# Mutational analysis of a minibinder against an ADP-ribosylation factor 6-like protein

The target is an ADP-ribosylation factor 6-like protein from scallops (Pectinidae), possibly represented here by a single domain.

Target sequence: MGMLSTKICGEEDVFLKLLMLGLDNAGKTTILYRIVQNEMVKTCPTAGFNVEMVTPCNGVNLSVWDVGGQRQLRPIWIHYISGTRGLIYVVDSSDRKRMPEAAEELFRILNSPDMSASCPLLVLANKTDMPNAMESSEIIDILNLQSVRKRKWLVQSCCAKTGKGVHEAVTELGRLVKEHKT

The site combines loop residues, including Gly48 and Phe49, strand residues Val51, Met53, Trp65 and Val67, and helical residues from Gln72 to Tyr80. A 64-residue minibinder meets it mainly through its first helix, with further contacts from its third.

Starting binder: MSDFEVMKRLMQIHIELHQNPGDKKIKKKQKKRLRKLIRETENPALREKLKRIYKEDFGEDFKQ

Here is the predicted structure of the unmutated complex.
């Protein structure tokens, strides 16, 4: 069951769980708040993670779990992948130096026994406004996404600072969730 | 307690543990919090998951 039940103001809502992962400084939290409020909002971190409810989003209620990407926090990622209806993996498209690190962490998650083989993957290539930012084709190559055979995946370029590509990311997020049956 | 709240509290526990490795006081506090969380978790499948995590985090089996 990939649904979460919450009780807010005496109401009980069912939200499908999305997990947002990525290295520190990839821009995950900025993307999250662009999705929620379509504005750049100063984050209020509560011990290195954020959870936001996105309703409605392409006809579904979603909870997005933005988990801290600092090295010391990455070991906890695996405990939160069970029941996830979609994985959002954010990369800094301007930081070639860290792309091998990002790839390593991505495949550690994708290869986890707790990750559903059919859970869709959305790679958000953030910071496309930066000098020498990688094109989507280069990101696909460096992350070795072509080796991912049974899982649906997509790369979406974006810039959380300006909002460019964020609407497209939300649209793809909703589509991926609708296609995932578990 | 809802499964959503359980997972939120688990994440708070893990973040404290992993941001403060080697801190005996924090480890003791988070161990106590996880024990309480296990006892308060109503969903049997989730409770068993938490017990497995307890062993991974602290190197010992959970005992009520």
């Amino acid at each position: 069951m990939g649904m979460l039940s919450t009780k807010i103001c005496g109401e009980e809502d069912v939200f499908l769980k999305l997990l947002m992962l990525g290295l520190d400084n990839a821009g995950k939290t900025t993307i999250l708040y662009r999705i929620v409020q379509n504005e750049m909002v100063k984050t209020c971190p509560t011990a290195g993670f954020n959870v936001e409810m996105v309703t409605p989003c392409n006809g579904v209620n979603l909870s997005v779990w933005d988990v801290g990407g600092q090295r010391q926090l990455r070991p906890i990622w695996i405990h939160y992948i069970s029941g996830t209806r979609g994985l959002i993996y954010v990369v800094d498209s301007s930081d070639r130096k860290r792309m091998p690190e990002a790839a390593e962490e991505l495949f550690r998650i994708l290869n986890s026994p707790d990750m559903s083989a059919s859970c869709p993957l959305l790679v958000l290539a953030n910071k496309t406004d930066m000098p020498n930012a990688m094109e989507s084709s280069e990101i696909i190559d460096i992350l070795n996404l072509q080796s991912v055979r049974k899982r649906k995946w997509l790369v979406q370029s974006c810039c959380a600072k300006t909002g460019k590509g964020v609407h497209e990311a939300v649209t793809e997020l909703g589509r991926l969730v609708k296609e995932h049956k578990t | 307690m809802s499964d959503f709240e359980v997972m939120k509290r688990l994440m708070q526990i893990h973040i404290e543990l992993h941001q403060n490795p080697g801190d005996k006081k924090i480890k003791k506090k988070q161990k106590k919090r996880l024990r309480k969380l296990i006892r308060e978790t109503e969903n049997p499948a989730l409770r068993e998951k938490l017990k497995r995590i307890y062993k991974e985090d602290f190197g010992e089996d959970f005992k009520q």

Every structure, and every gain, loss or tie in binding, is a computational estimate rather than a measurement. All mutations are in the binder, and each variant is built from and compared with the reference, the best design up to that point.

## p.Lys8Leu and p.Ile15Val

Compared with the starting design, p.Lys8Leu with p.Ile15Val produces tighter predicted binding. In the first helix, Leu8 keeps lysine's contact with target Trp65 and adds Phe49. The shorter Val15 retains target Gly48 and Phe49 but gives up Ala47 and Leu73. Leucine plausibly suits these aromatic neighbours better than a charged residue does, although the two mutations cannot be credited separately. Both enter the reference.

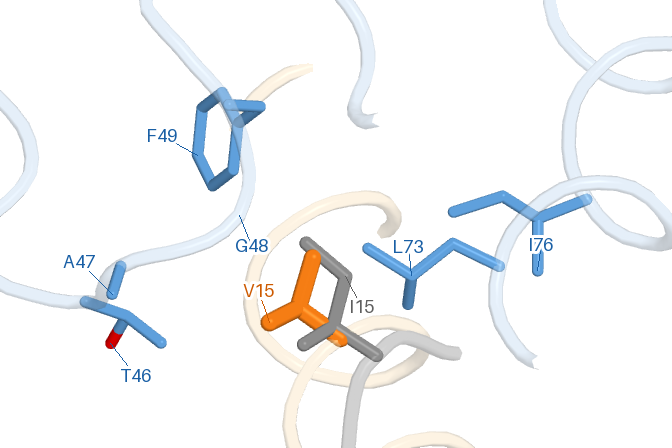
Binder p.Ile15Val near target Gly48, Phe49 and Leu73, with the old side chain gray, the new one orange and target residues blue. Here and below, any dashes link polar atoms that lie close in one sampled model; the text goes by what most predictions agree on, which may be fewer bonds.

## p.His14Gln

The p.His14Gln variant is predicted to bind the target better. In the first helix, His14 lies against target Ile76 and His79, whereas Gln14 touches only Ile76. Binder His18 also loses target Pro75. The gain therefore comes without added contacts, perhaps because a flexible amide fits here more easily than a ring. Gln14 is retained.

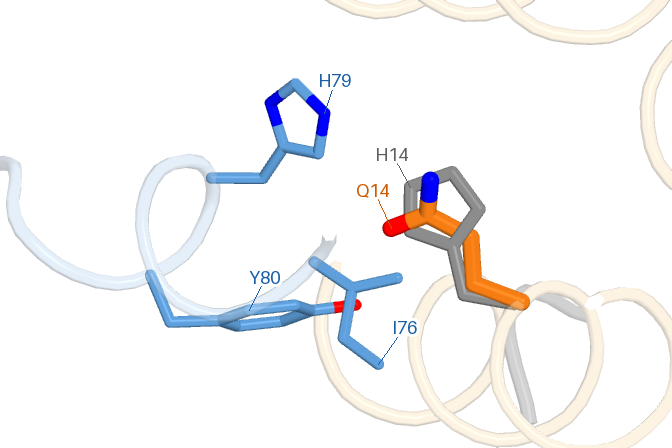
Binder p.His14Gln beside target Ile76, His79 and Tyr80.

## p.Met11Leu

In this binder, p.Met11Leu boosts predicted binding. Both side chains sit among target Phe49, Trp65, Val67 and Tyr80, with a backbone hydrogen bond to Tyr80. Nearby, binder Gln14 gains a hydrogen bond to Tyr80, while Leu8 leaves Phe49 and Trp65. Leucine may fill this hydrophobic patch with less conformational freedom to lose than methionine. It joins the reference.

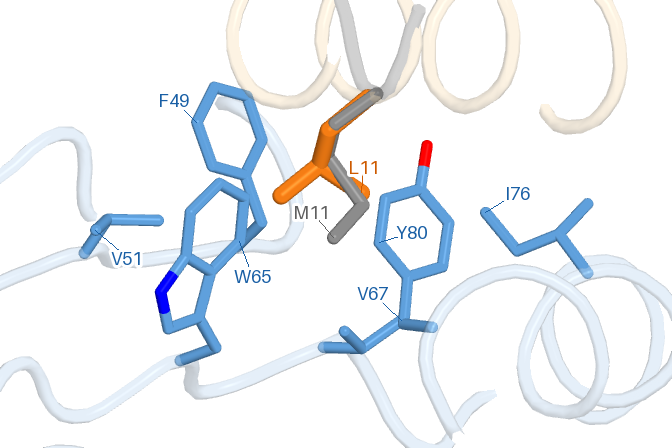
Binder p.Met11Leu among target Phe49, Trp65, Val67 and Tyr80.

## p.Gln14His

For p.Gln14His, the model expects binding to fall. Histidine keeps target Ile76 and regains His79, but lacks glutamine's hydrogen bond to Tyr80. Binder Leu8 recovers Phe49, and His18 bonds to the backbone of target Gln72, yet these additions evidently do not compensate. Glutamine, preferred with either methionine or leucine at position 11, stays.

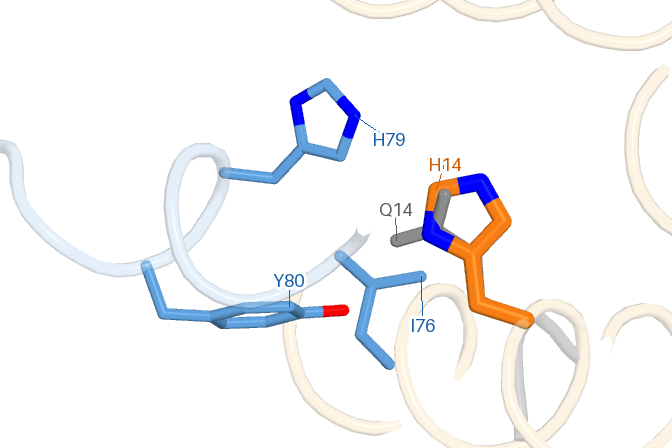
Binder p.Gln14His next to target Ile76, His79 and Tyr80.

## p.Ile53Thr

With p.Ile53Thr in place, the target is predicted to be engaged far worse than by the reference. Ile53, in the third helix, rests against target His79, which the smaller, polar threonine scarcely reaches. Target Tyr80 loses its packing with binder Leu10 and its hydrogen bond with Gln14, although Met7 gains a backbone bond to it and His18 meets Pro75. Isoleucine probably steadies this side of the interface, and is kept.

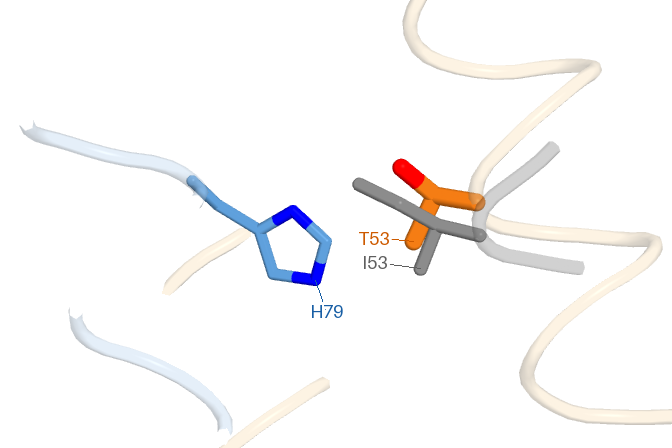
Binder p.Ile53Thr opposite target His79.

## p.Gln12Lys

Relative to the reference, p.Gln12Lys produces roughly equivalent predicted binding. Both residues lie against target Phe49 from the first helix, presumably through their aliphatic stems, which would leave the end group free to vary. The reference is unchanged.

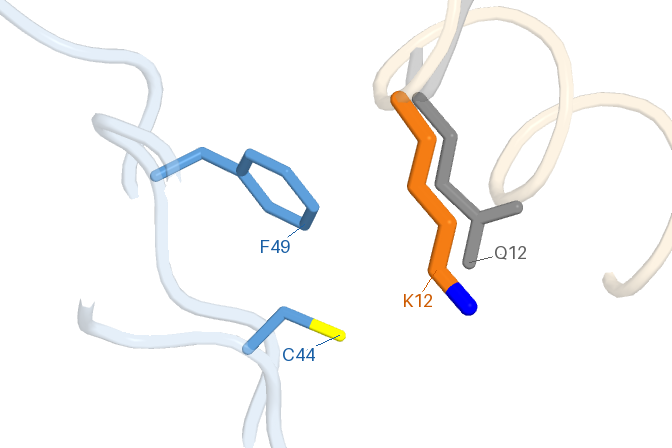
Binder p.Gln12Lys near target Cys44 and Phe49.

## p.Leu8Asp

The p.Leu8Asp variant binds the target far worse in the model. Leu8, which now contacts target Val51, gives way to an aspartate that touches Gly48 and Trp65 and hydrogen-bonds to Asn50. The binder shifts: Leu11 exchanges Phe49 and Trp65 for Asn50, and Leu10 comes away from Tyr80, despite new contacts from Met7 and His18. A short carboxylate, costly to strip of water, appears ill suited to this hydrophobic surface. Leu8 remains.

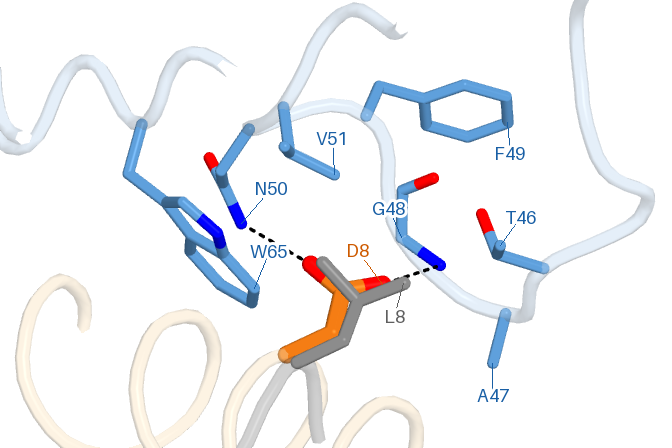
Binder p.Leu8Asp near target Gly48, Asn50, Val51 and Trp65.

## p.Phe4Asn

In this binder, p.Phe4Asn does not appreciably alter predicted binding. Phe4, early in the first helix, covers target Val51, Met53 and Trp65, whereas asparagine only grazes Trp65. That so much packing can be lost suggests that this end of the interface contributes little. The reference keeps Phe4.

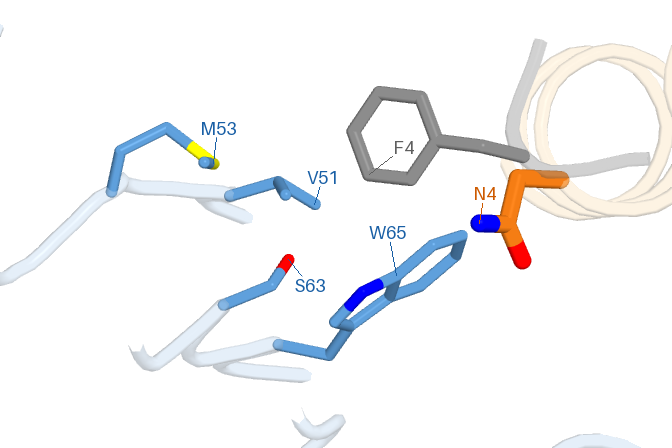
Binder p.Phe4Asn facing target Val51, Met53 and Trp65.

## p.Phe4Met and p.His18Asn

For p.Phe4Met with p.His18Asn, the model expects binding to fall sharply. Met4 keeps target Met53 and Trp65 but loses Val51. Further along the helix, Asn18 preserves histidine's contact with Ile76 and adds a hydrogen bond to the Gln72 backbone. Binder Leu10 loses Tyr80, while Met7 bonds to it and Leu8 regains Trp65. The earlier tolerance at position 4 casts suspicion on Asn18, but neither mutation is isolated and the contacts do not account for so large a decline. Neither is adopted.

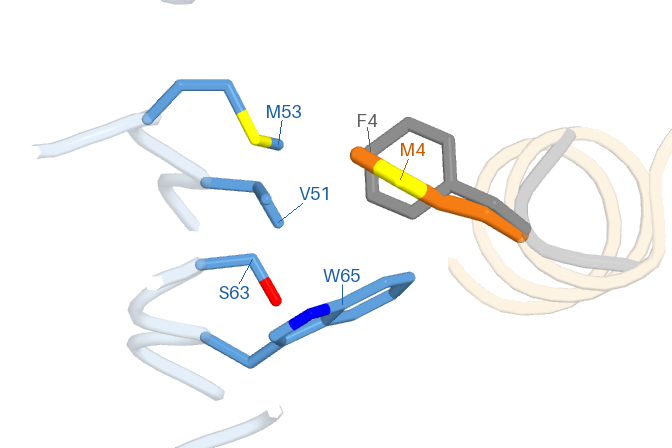
Binder p.Phe4Met facing target Val51, Met53 and Trp65.

## p.Asp57Glu

With p.Asp57Glu in place, the target is predicted to be engaged better than by the reference. Neither residue at this third-helix position contacts the target consistently. However, binder Leu10 gains a backbone hydrogen bond to target Tyr80, and His18 bonds to the Gln72 backbone. The effect is presumably indirect, possibly reflecting glutamate's greater helix propensity. Glu57 is carried forward.

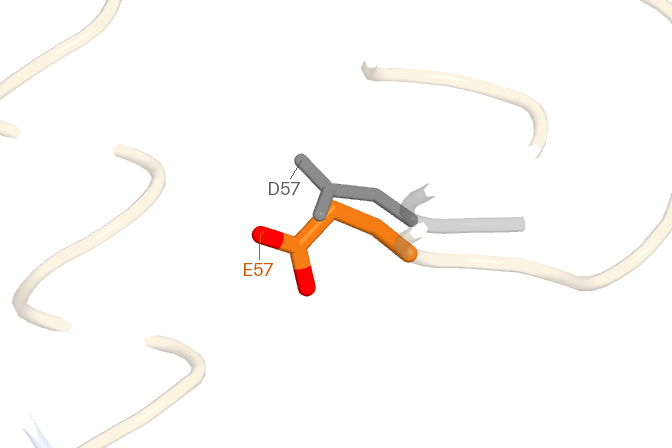
Binder p.Asp57Glu, with no target residue close enough to be drawn.

## p.Glu5Gln and p.Gln14Lys

Compared with the reference, p.Glu5Gln with p.Gln14Lys produces far looser predicted binding. The variant cannot be placed on the target with confidence, so its contacts are unknown. In the reference, Glu5 has no persistent target partner, whereas Gln14 touches Ile76 and hydrogen-bonds to Tyr80. A positive charge at position 14 is thus the likelier cause, though it is not tested alone. Both mutations are discarded.

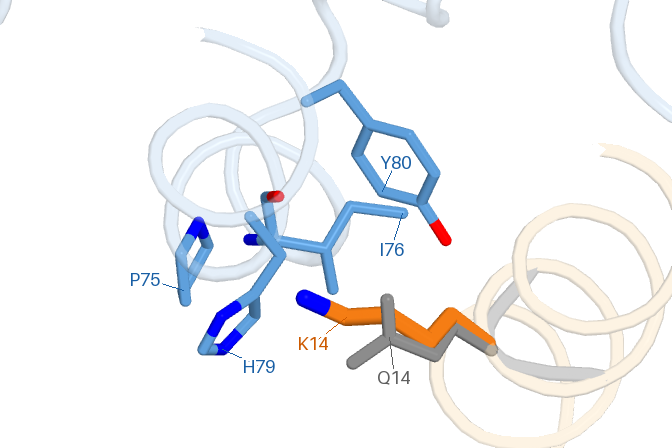
Binder p.Gln14Lys, laid onto the earlier design's pose, near target Pro75, Ile76, His79 and Tyr80.

## p.Leu10Trp

The p.Leu10Trp variant is expected to bind the target far worse. Leu10, in the first helix, lies against target Tyr80 and makes a backbone hydrogen bond to it. Tryptophan keeps the packing and reaches His79, but the bond disappears, as does the packing of binder Lys49 against His79. The bulky indole may crowd the region where both binder helices meet the target. Leu10 is kept.

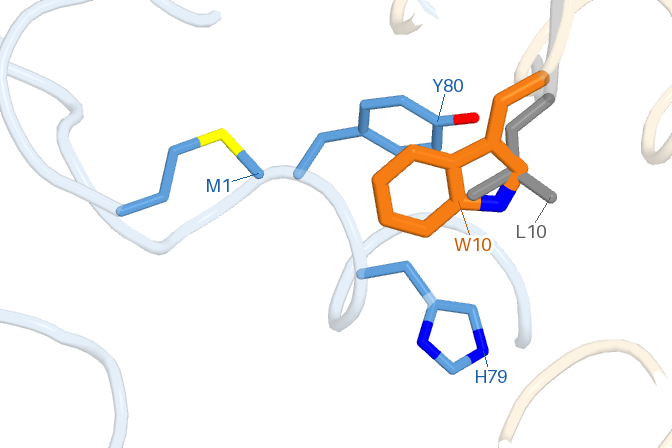
Binder p.Leu10Trp near target Met1, His79 and Tyr80.

## p.Leu11Met

In this binder, p.Leu11Met reduces predicted binding. The partners are unchanged: target Phe49, Trp65, Val67 and Tyr80, including the backbone hydrogen bond. The contacts therefore do not explain the difference, but it agrees with the earlier forward substitution and suggests that side-chain shape or flexibility matters. Leu11 stays.

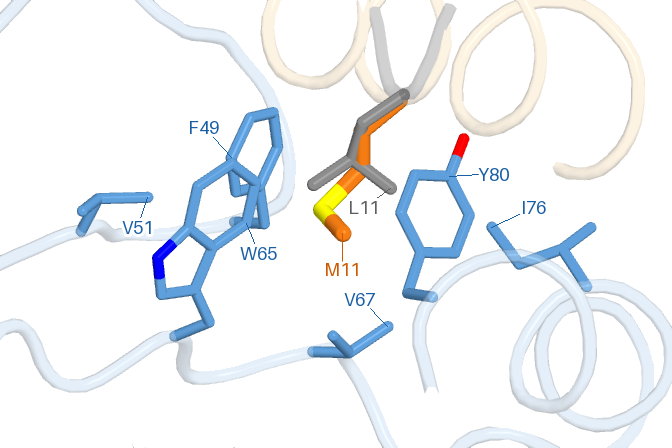
Binder p.Leu11Met among target Phe49, Trp65, Val67 and Tyr80.

## p.Glu5Ile and p.Gln19Leu

For p.Glu5Ile with p.Gln19Leu, the model expects binding to hold. Position 5 still has no regular contact with the target, and Leu19 meets target Leu73 just as glutamine does. Extra hydrophobicity at these first-helix positions seems to bring no net benefit, and the reference stands.

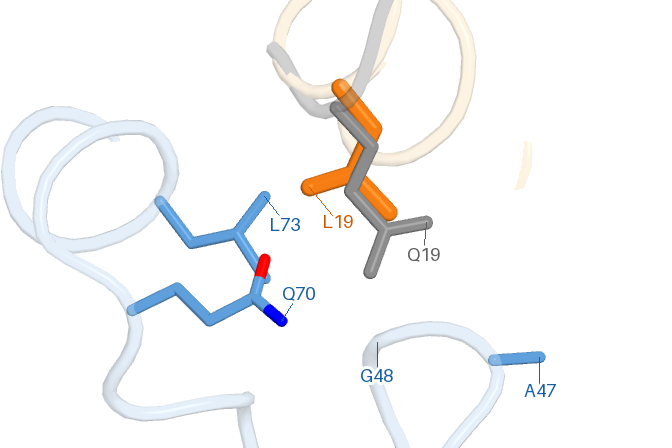
Binder p.Gln19Leu near target Ala47, Gly48, Gln70 and Leu73.

## p.Gln14Phe

With p.Gln14Phe in place, predicted engagement of the target is worse than for the reference. Phenylalanine touches target Ile76, His79 and Tyr80, but its ring cannot replace glutamine's hydrogen bond. Binder Leu10 loses both its packing and its bond with Tyr80, and Leu11 loses Val67, although Met7 gains a backbone bond to Tyr80. As with histidine, a ring seems to fit less well despite reaching His79. Gln14 remains.

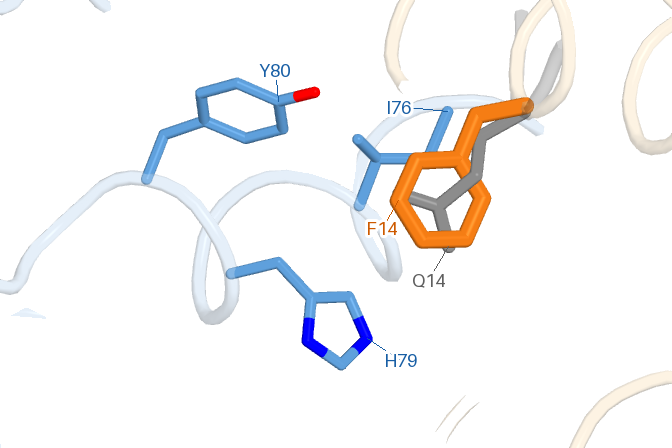
Binder p.Gln14Phe beside target Ile76, His79 and Tyr80.

## p.Leu11Val

Against the reference, p.Leu11Val produces looser predicted binding. Valine keeps target Phe49 and Tyr80, along with the backbone hydrogen bond, but no longer reaches Trp65 or Val67. It is probably too short to fill the patch, and β-branching is also less favourable in a helix. Leu11 is retained.

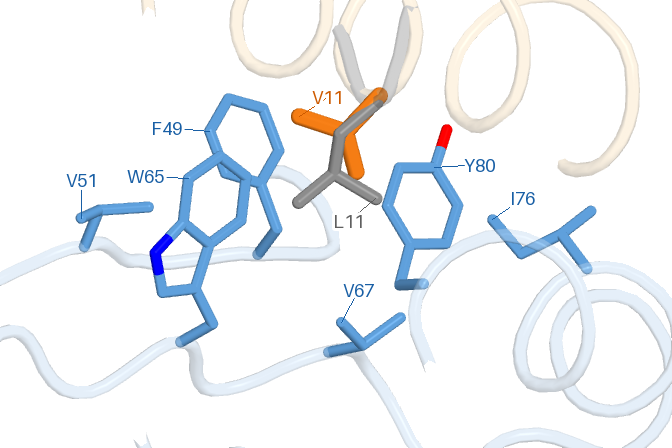
Binder p.Leu11Val with target Phe49, Trp65, Val67 and Tyr80.

## The final design and the preferences of the site

The best design overall carries p.Lys8Leu, p.Met11Leu, p.His14Gln, p.Ile15Val and p.Asp57Glu. It is predicted to bind far better than the starting design, with a confidently modelled interface.

Final binder: MSDFEVMLRLLQIQVELHQNPGDKKIKKKQKKRLRKLIRETENPALREKLKRIYKEEFGEDFKQ

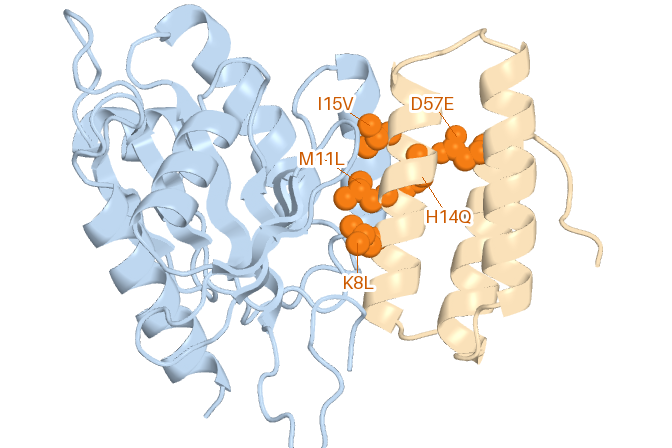
The final complex, with the target pale blue, the binder pale orange and side chains that differ from the start as orange spheres.

The predictions favour a hydrophobic centre built on binder position 11, where leucine suits target Phe49, Trp65, Val67 and Tyr80 better than flexible methionine or short valine. Leu8 and Val15 flank it, against target Val51 and against Gly48, Phe49 and Leu73 respectively, although their benefit is shown only as a pair.

Around target Ile76, His79 and Tyr80, the predictions favour moderate size and a well-placed neutral amide: Leu10 against Tyr80, Gln14 hydrogen-bonded to it, and hydrophobic Ile53 against His79. Binder Lys49 and Glu56 add hydrogen bonds to His79, and His18 adds one to the Gln72 backbone, though none is tested alone. Glu57 appears to help indirectly.

Positions 4, 5, 12 and 19 each accept a substitution, alone or paired, with little predicted effect. The choices to avoid, by these predictions, are aspartate at 8, a bulky indole at 10, a ring or probably lysine at 14, a small polar residue at 53, and the combination of Met4 with Asn18.